Editing a minibinder against TusB

The target is the sulfurtransferase complex subunit TusB from Candidatus Methylospira mobilis.

Target sequence: MSTLHLLSQPQALEACLSRAEEGDVVLILGAGALVCRHPEKCATRINLQWRVMRDALEMHGITEARLPHSLQCIDYAAFVDLAAAASRCLSWF

Starting minibinder, the first baseline: MAKKKTIIEIMREFMEELDEAPDKRKLAAAVKEMVEYHAEMMKENKDDPDVIEALDSLFNEFIAEVAAAKKRRRRRRRRRRRRRRRRRRRRRR

Structure prediction before any mutation:
């Protein structure tokens, strides 16, 4: 059983991480991409699956190549597959 | 300005657009618009838990329909094949 967490604001990261459990997916979108400028918290929770929308990175001028290996950049087709595999979805804003 | 659409009406329009999407590009565009709209509405209504619950529920319904629509895409290949056969028969007459 896994939860898909949607992180759309950087200030909601701590609340999201307090609820996230092993095997959960954290998908960063919108303004949440600002978290990626200081991605150390993303790299430390290795039991979580980290994803970020490509358009969110582009909107905030964040270079995909500079992201940690654990944070995978995806498009909306991949987003759909993640959502279809999750048992529920929670939004953090 | 006499007929402003509600949040629910707008999200339902995205779901209808999804049902009519003929290819992956239009499917991805519908998902992008819905995701952006949902994130904005979550932020605007963050202090109203009933609205937040409704937004979350409807978004999960949308995501489930996206996954189902992708699976139905392969079955539409057979329908196109039958339609092309019918069109060729009618044009010969």
């Amino acid at each position: 059983m896994s939860t898909l967490h949607l992180l759309s604001q950087p200030q909601a990261l701590e609340a999201c991480l307090s609820r996230a459990e092993e095997g959960d997916v954290v998908l960063i979108l919108g303004a949440g991409a600002l978290v990626c400028r200081h991605p150390e918290k993303c790299a430390t929770r290795i039991n979580l699956q980290w994803r970020v929308m490509r358009d969110a990175l582009e909107m905030h001028g964040i270079t995909e190549a500079r992201l940690p290996h654990s944070l995978q950049c995806i498009d909306y087709a991949a987003f759909v597959d993640l959502a279809a595999a999750a048992s529920r979805c929670l939004s953090w804003f | 300005m006499a007929k402003k659409k509600t949040i629910i009406e707008i999200m339902r329009e995205f779901m209808e657009e999804l049902d009519e999407a003929p290819d992956k590009r239009k499917l991805a565009a519908a998902v992008k618009e819905m995701v952006e709209y949902h994130a904005e509405m979550m932020k605007e209504n963050k202090d109203d838990p009933d609205v937040i619950e409704a937004l979350d529920s409807l978004f999960n319904e949308f995501i489930a329909e996206v996954a189902a629509a992708k699976k139905r895409r392969r079955r539409r290949r057979r329908r196109r094949r039958r339609r092309r056969r019918r069109r060729r028969r009618r044009r010969r007459r």

All structures and binding outcomes here are computer predictions, not measurements.

The first mutant is V31E. In the binder's second helix, V31 rests against the target's F79 and V80. The V31E variant is predicted to bind the target far less avidly than the baseline. It has no reliable docked arrangement, probably because a charged carboxylate is costly to bury against nonpolar side chains.

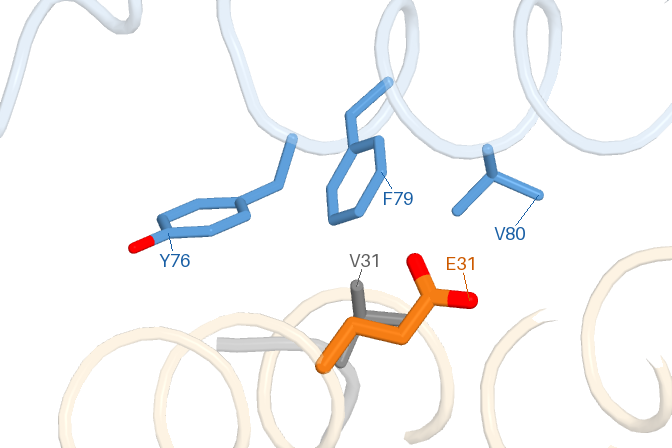
V31E beside the target's Y76, F79 and V80, with the old side chain gray, the new one orange and target residues blue. In every panel, a dashed line is a polar contact in that particular model; some don't hold up in repeat predictions, and the text doesn't count them.

I52L edits the binder's third helix, where I52 lies against the target's F93. Carrying I52L, the binder forms a predicted interaction that roughly matches the baseline's. Leucine meets the same ring, and its similar size and hydrophobicity presumably let it do the same job. I52 stays.

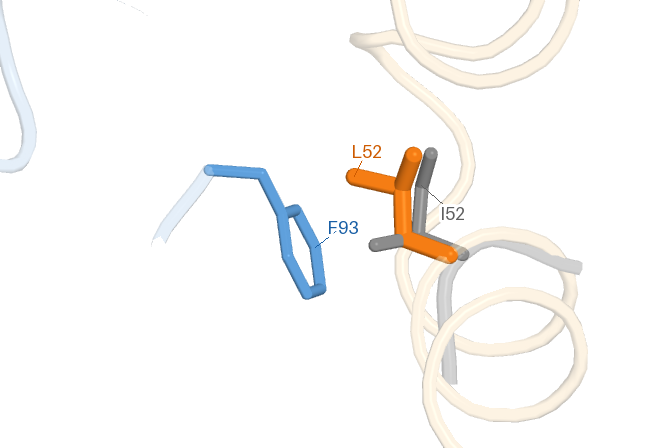
I52L with the target's F93.

K32M replaces a second-helix lysine that leans on the target's Y76. This variant is predicted to bind worse, and it cannot be placed on the target with confidence. Methionine keeps a long, flexible chain but lacks the positive charge, which may matter with the target's acidic D55 nearby.

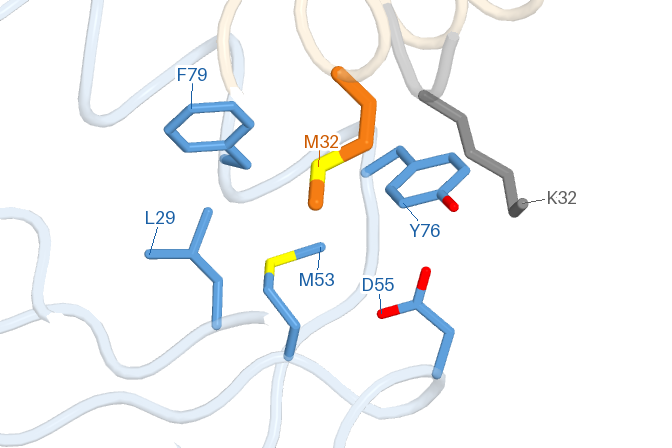
K32M among the target's L29, M53, D55, Y76 and F79.

K32T/K70F changes that lysine along with one in the third helix, K70, which touches the target's V80 and forms a salt bridge with its D81. Following these edits, the binder is expected to bind less tightly. Its position on the target is uncertain. Phenylalanine cannot form the salt bridge and threonine has little reach, but neither edit can be blamed alone.

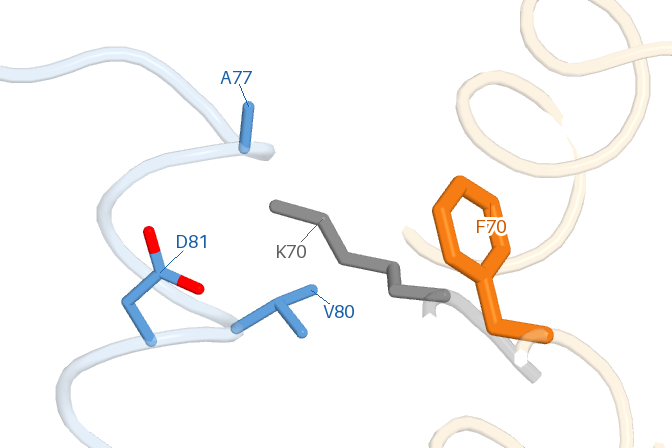
K70F with the target's A77, V80 and D81.

F59V shrinks a third-helix residue that sits against L6 and C89 in the target's strands. The variant is expected to bind about as well as the baseline. Valine only grazes L6, so the large ring seems dispensable in this design. With nothing gained, F59 remains.

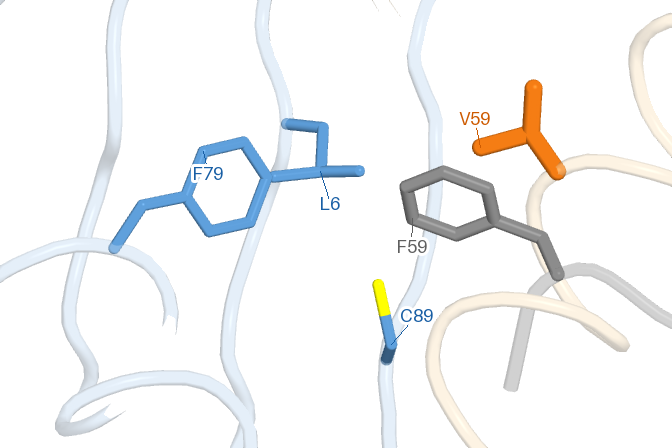
F59V near the target's L6, F79 and C89.

K32F puts an aromatic ring in place of the lysine lying on the target's Y76. With this edit, the modelled interaction is weaker than the baseline's. No dependable complex emerges, suggesting that the chance to stack rings does not make up for losing lysine.

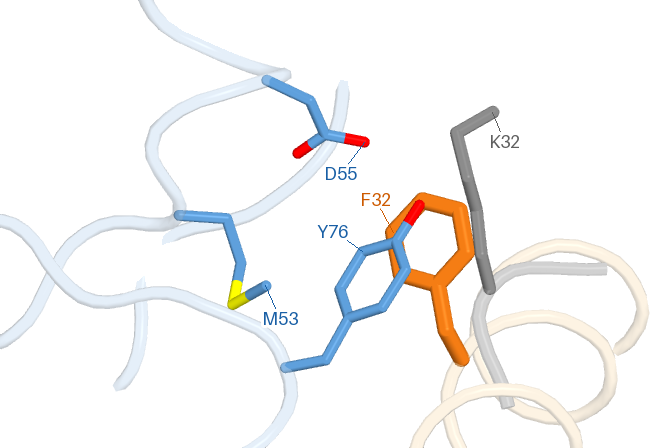
K32F with the target's M53, D55 and Y76.

K43R alters a second-helix residue that just brushes the target's Q9. The variant is predicted to bind about equally well. Arginine keeps the charge and settles more fully against Q9, but this contact appears to add little, and the edit is not kept.

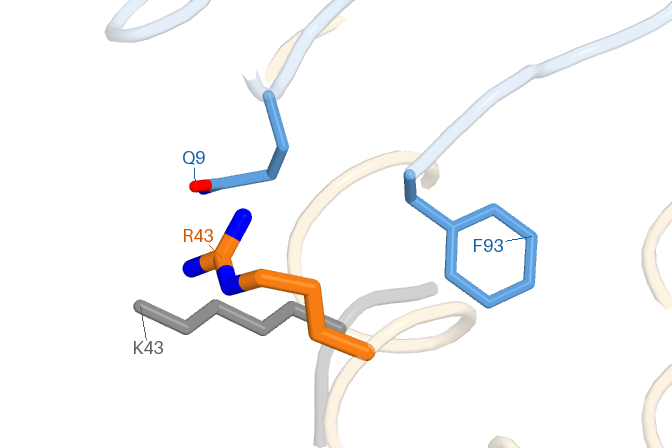
K43R with the target's Q9 and F93.

K32W offers the target's Y76 a bulky indole instead of the lysine chain. Following K32W, the binder is predicted to hold the target less tightly. The docking is unreliable, and extra nonpolar surface again seems a poor substitute for a slender, charged side chain.

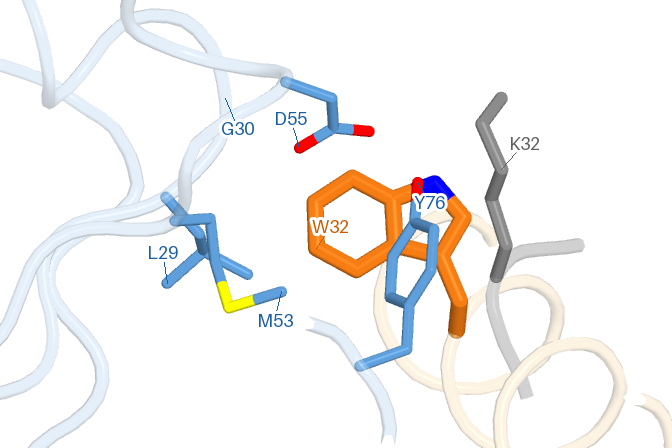
K32W among the target's L29, G30, M53, D55 and Y76.

D56R reverses a charge in the third helix, where D56 makes only glancing contact with the target's C89 and S91. The variant is expected to bind far more avidly than the baseline. R56 lies against the target's F93, as the binder's H38 and F59 now do, and F59 also reaches the target's S91. Meanwhile, the binder's I52, V31 and V35 lose touch with the target's F93, V80 and F79, respectively.

Arginine's long chain and flat, positive tip suit an aromatic ring, and F93 also ends the target chain, where a negative carboxylate would favor arginine over aspartate. Either feature could help the interface resettle around F93. This mutant becomes the baseline.

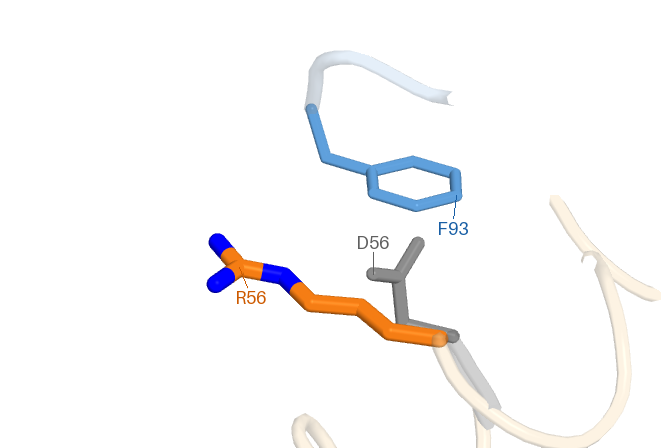
D56R with the target's F93.

A2S changes a loop residue at the binder's N terminus that has no lasting contact with the target. Carrying A2S, the binder forms a stronger predicted interaction than the baseline does. Serine makes no steady contact either, and the binder's A67 loses its contact with the target's A84, so the contacts do not explain the gain. A2S joins D56R in the baseline.

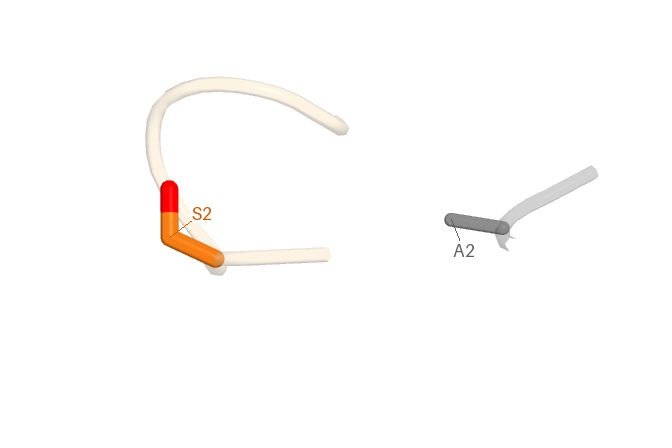
A2S, with no target residue close enough to be drawn.

V31L/K71R edits both interface helices. The binder's V31 now rests on the target's Y76 and F79, while its K71 scarcely reaches the target's A84. This variant is predicted to bind better. L31 keeps the same aromatic partners, and R71 lies against A84 and hydrogen bonds to the target backbone at A84 and A86. The binder's A67 gains contact with the target's A83, while its V35 leaves the target's L29.

Leucine may fill the nonpolar site more fully, and arginine is well suited to donating hydrogen bonds to backbone carbonyls, but their contributions cannot be separated. Both edits enter the baseline.

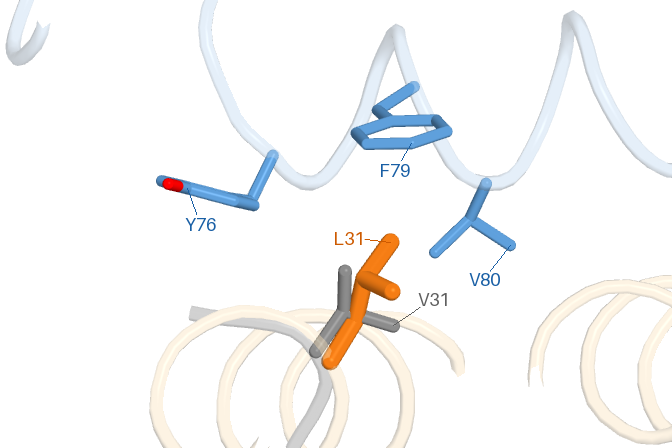
V31L with the target's Y76, F79 and V80.

A28T enlarges a second-helix alanine that nestles against the target's Y76 and A77. Following A28T, the binder is expected to bind far less tightly. Threonine touches the same residues, but the binder's K24 shifts from the target's D81 to A77, its L31 picks up the target's V80, and its F59 loses the target's F93. A branched, polar side chain may fit poorly in this close approach and nudge the binder out of position.

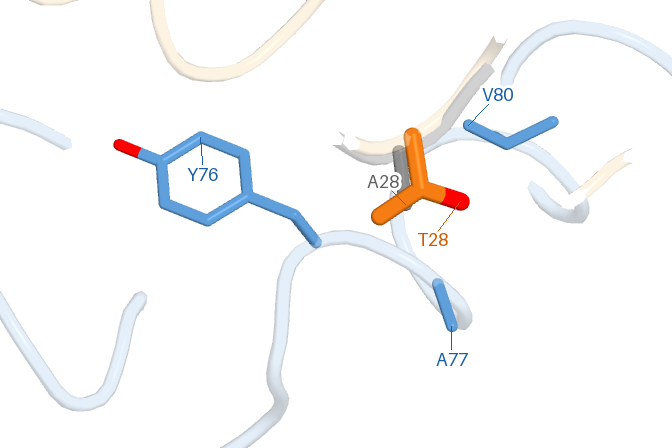
A28T with the target's Y76, A77 and V80.

K32Y sets a tyrosine where the binder's lysine meets the target's Y76. The variant is predicted to bind far less avidly than the baseline, and it finds no convincing placement. A polar hydroxyl on the ring apparently cannot stand in for lysine's charge and flexibility.

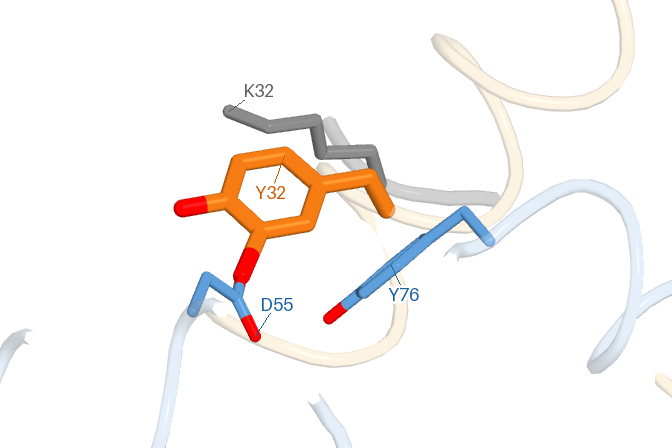
K32Y with the target's D55 and Y76.

A28T/A39D edits the alanine against the target's Y76 and A77 together with another second-helix alanine, which has no steady target contact. With both edits, the computed interaction is weaker than the baseline's. D39 only skims the target's G30 and M59. The binder's K24 and L31 shift as they did with A28T alone, its L27 leaves the target's V80, and its H38 leaves the target's F93. Threonine is the likely liability, given its result alone.

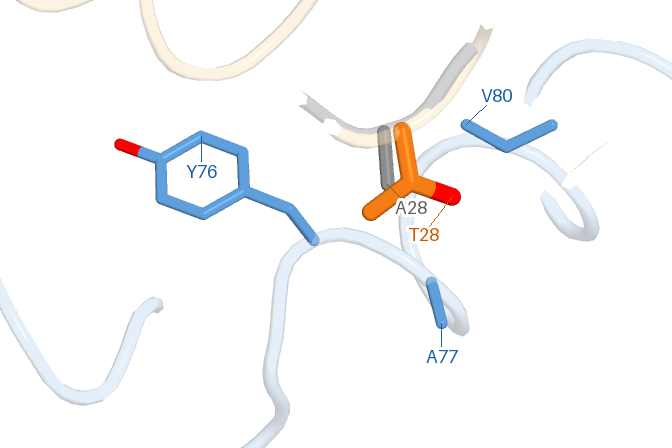
A28T from the A28T/A39D mutant, with the target's Y76, A77 and V80.

K32M/I63V pairs an edit of the lysine on the target's Y76 with one in the third helix, where I63 touches the target's L6, F79 and C89. This variant is expected to bind worse. M32 does lie on Y76 here, but the shorter V63 retains only C89. The binder's V35 regains the target's L29, and its F59 loses the target's S91. Valine may underfill the hydrophobic site, though K32M was already unfavorable alone in an earlier baseline.

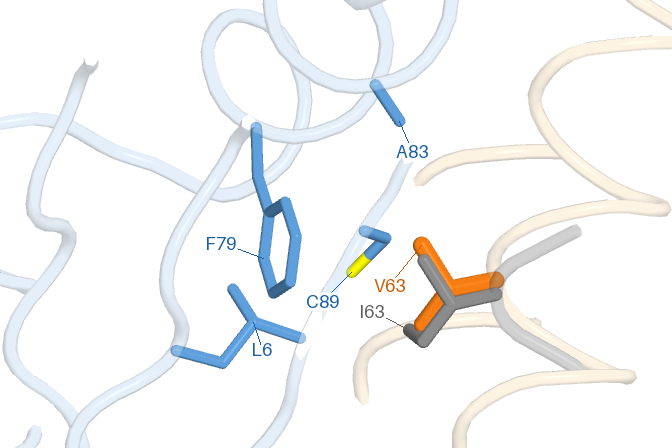
I63V with the target's L6, F79, A83 and C89.

A28T/R92N changes the alanine facing the target's Y76 and A77 along with an arginine near the binder's C terminus that has no lasting target contact. Following these edits, the binder is predicted to bind less tightly. N92 makes no steady contact either. Once more the binder's K24 trades the target's D81 for A77 and its F59 loses the target's F93, which points to threonine as the cause.

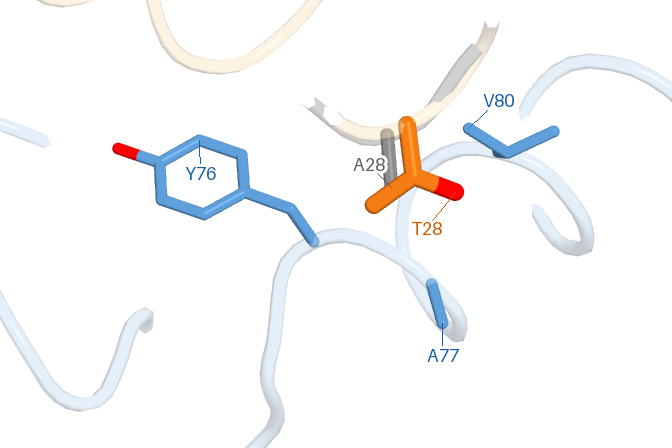
A28T from the A28T/R92N mutant, with the target's Y76, A77 and V80.

The best design overall is A2S/V31L/D56R/K71R. It has a confidently modelled interface and is predicted to bind far better than the starting minibinder.

Final sequence: MSKKKTIIEIMREFMEELDEAPDKRKLAAALKEMVEYHAEMMKENKDDPDVIEALRSLFNEFIAEVAAAKRRRRRRRRRRRRRRRRRRRRRRR

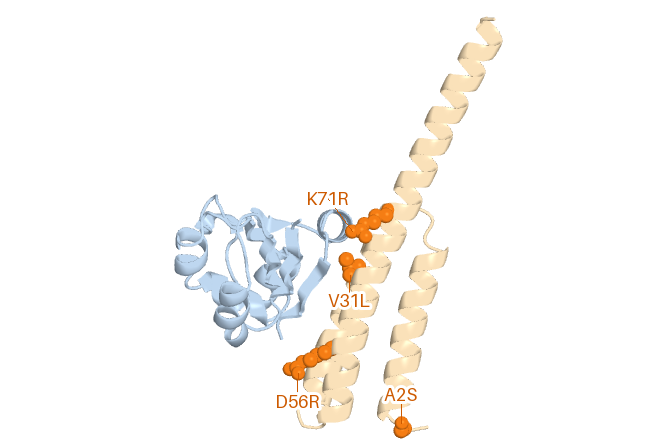
The final complex, with the target pale blue, the binder pale orange and the side chains that differ from the start as orange spheres.

Against this target, the predictions favor a binder that covers the helical patch of Y76, F79 and V80 and reaches across L6, C89 and S91 to F93. At the helical patch, they favor a small alanine at binder position 28, a nonpolar side chain at 31 and lysine at 32. Isoleucine at 63 bridges the target's helix and strands, though it was never edited alone.

The clearest predicted gain comes from arginine at binder position 56, which joins the binder's H38, M42 and F59 around the target's F93. Along the edge, the binder's K24 and K70 form salt bridges with the target's D81, and its R71, favored jointly with L31, bonds to the target backbone. Binder positions 43, 52 and 59 tolerated the edits tried in the starting design, and serine at 2 is favored for no evident reason. The predictions argue against glutamate at 31, threonine at 28, and replacing K32 with methionine or an aromatic residue.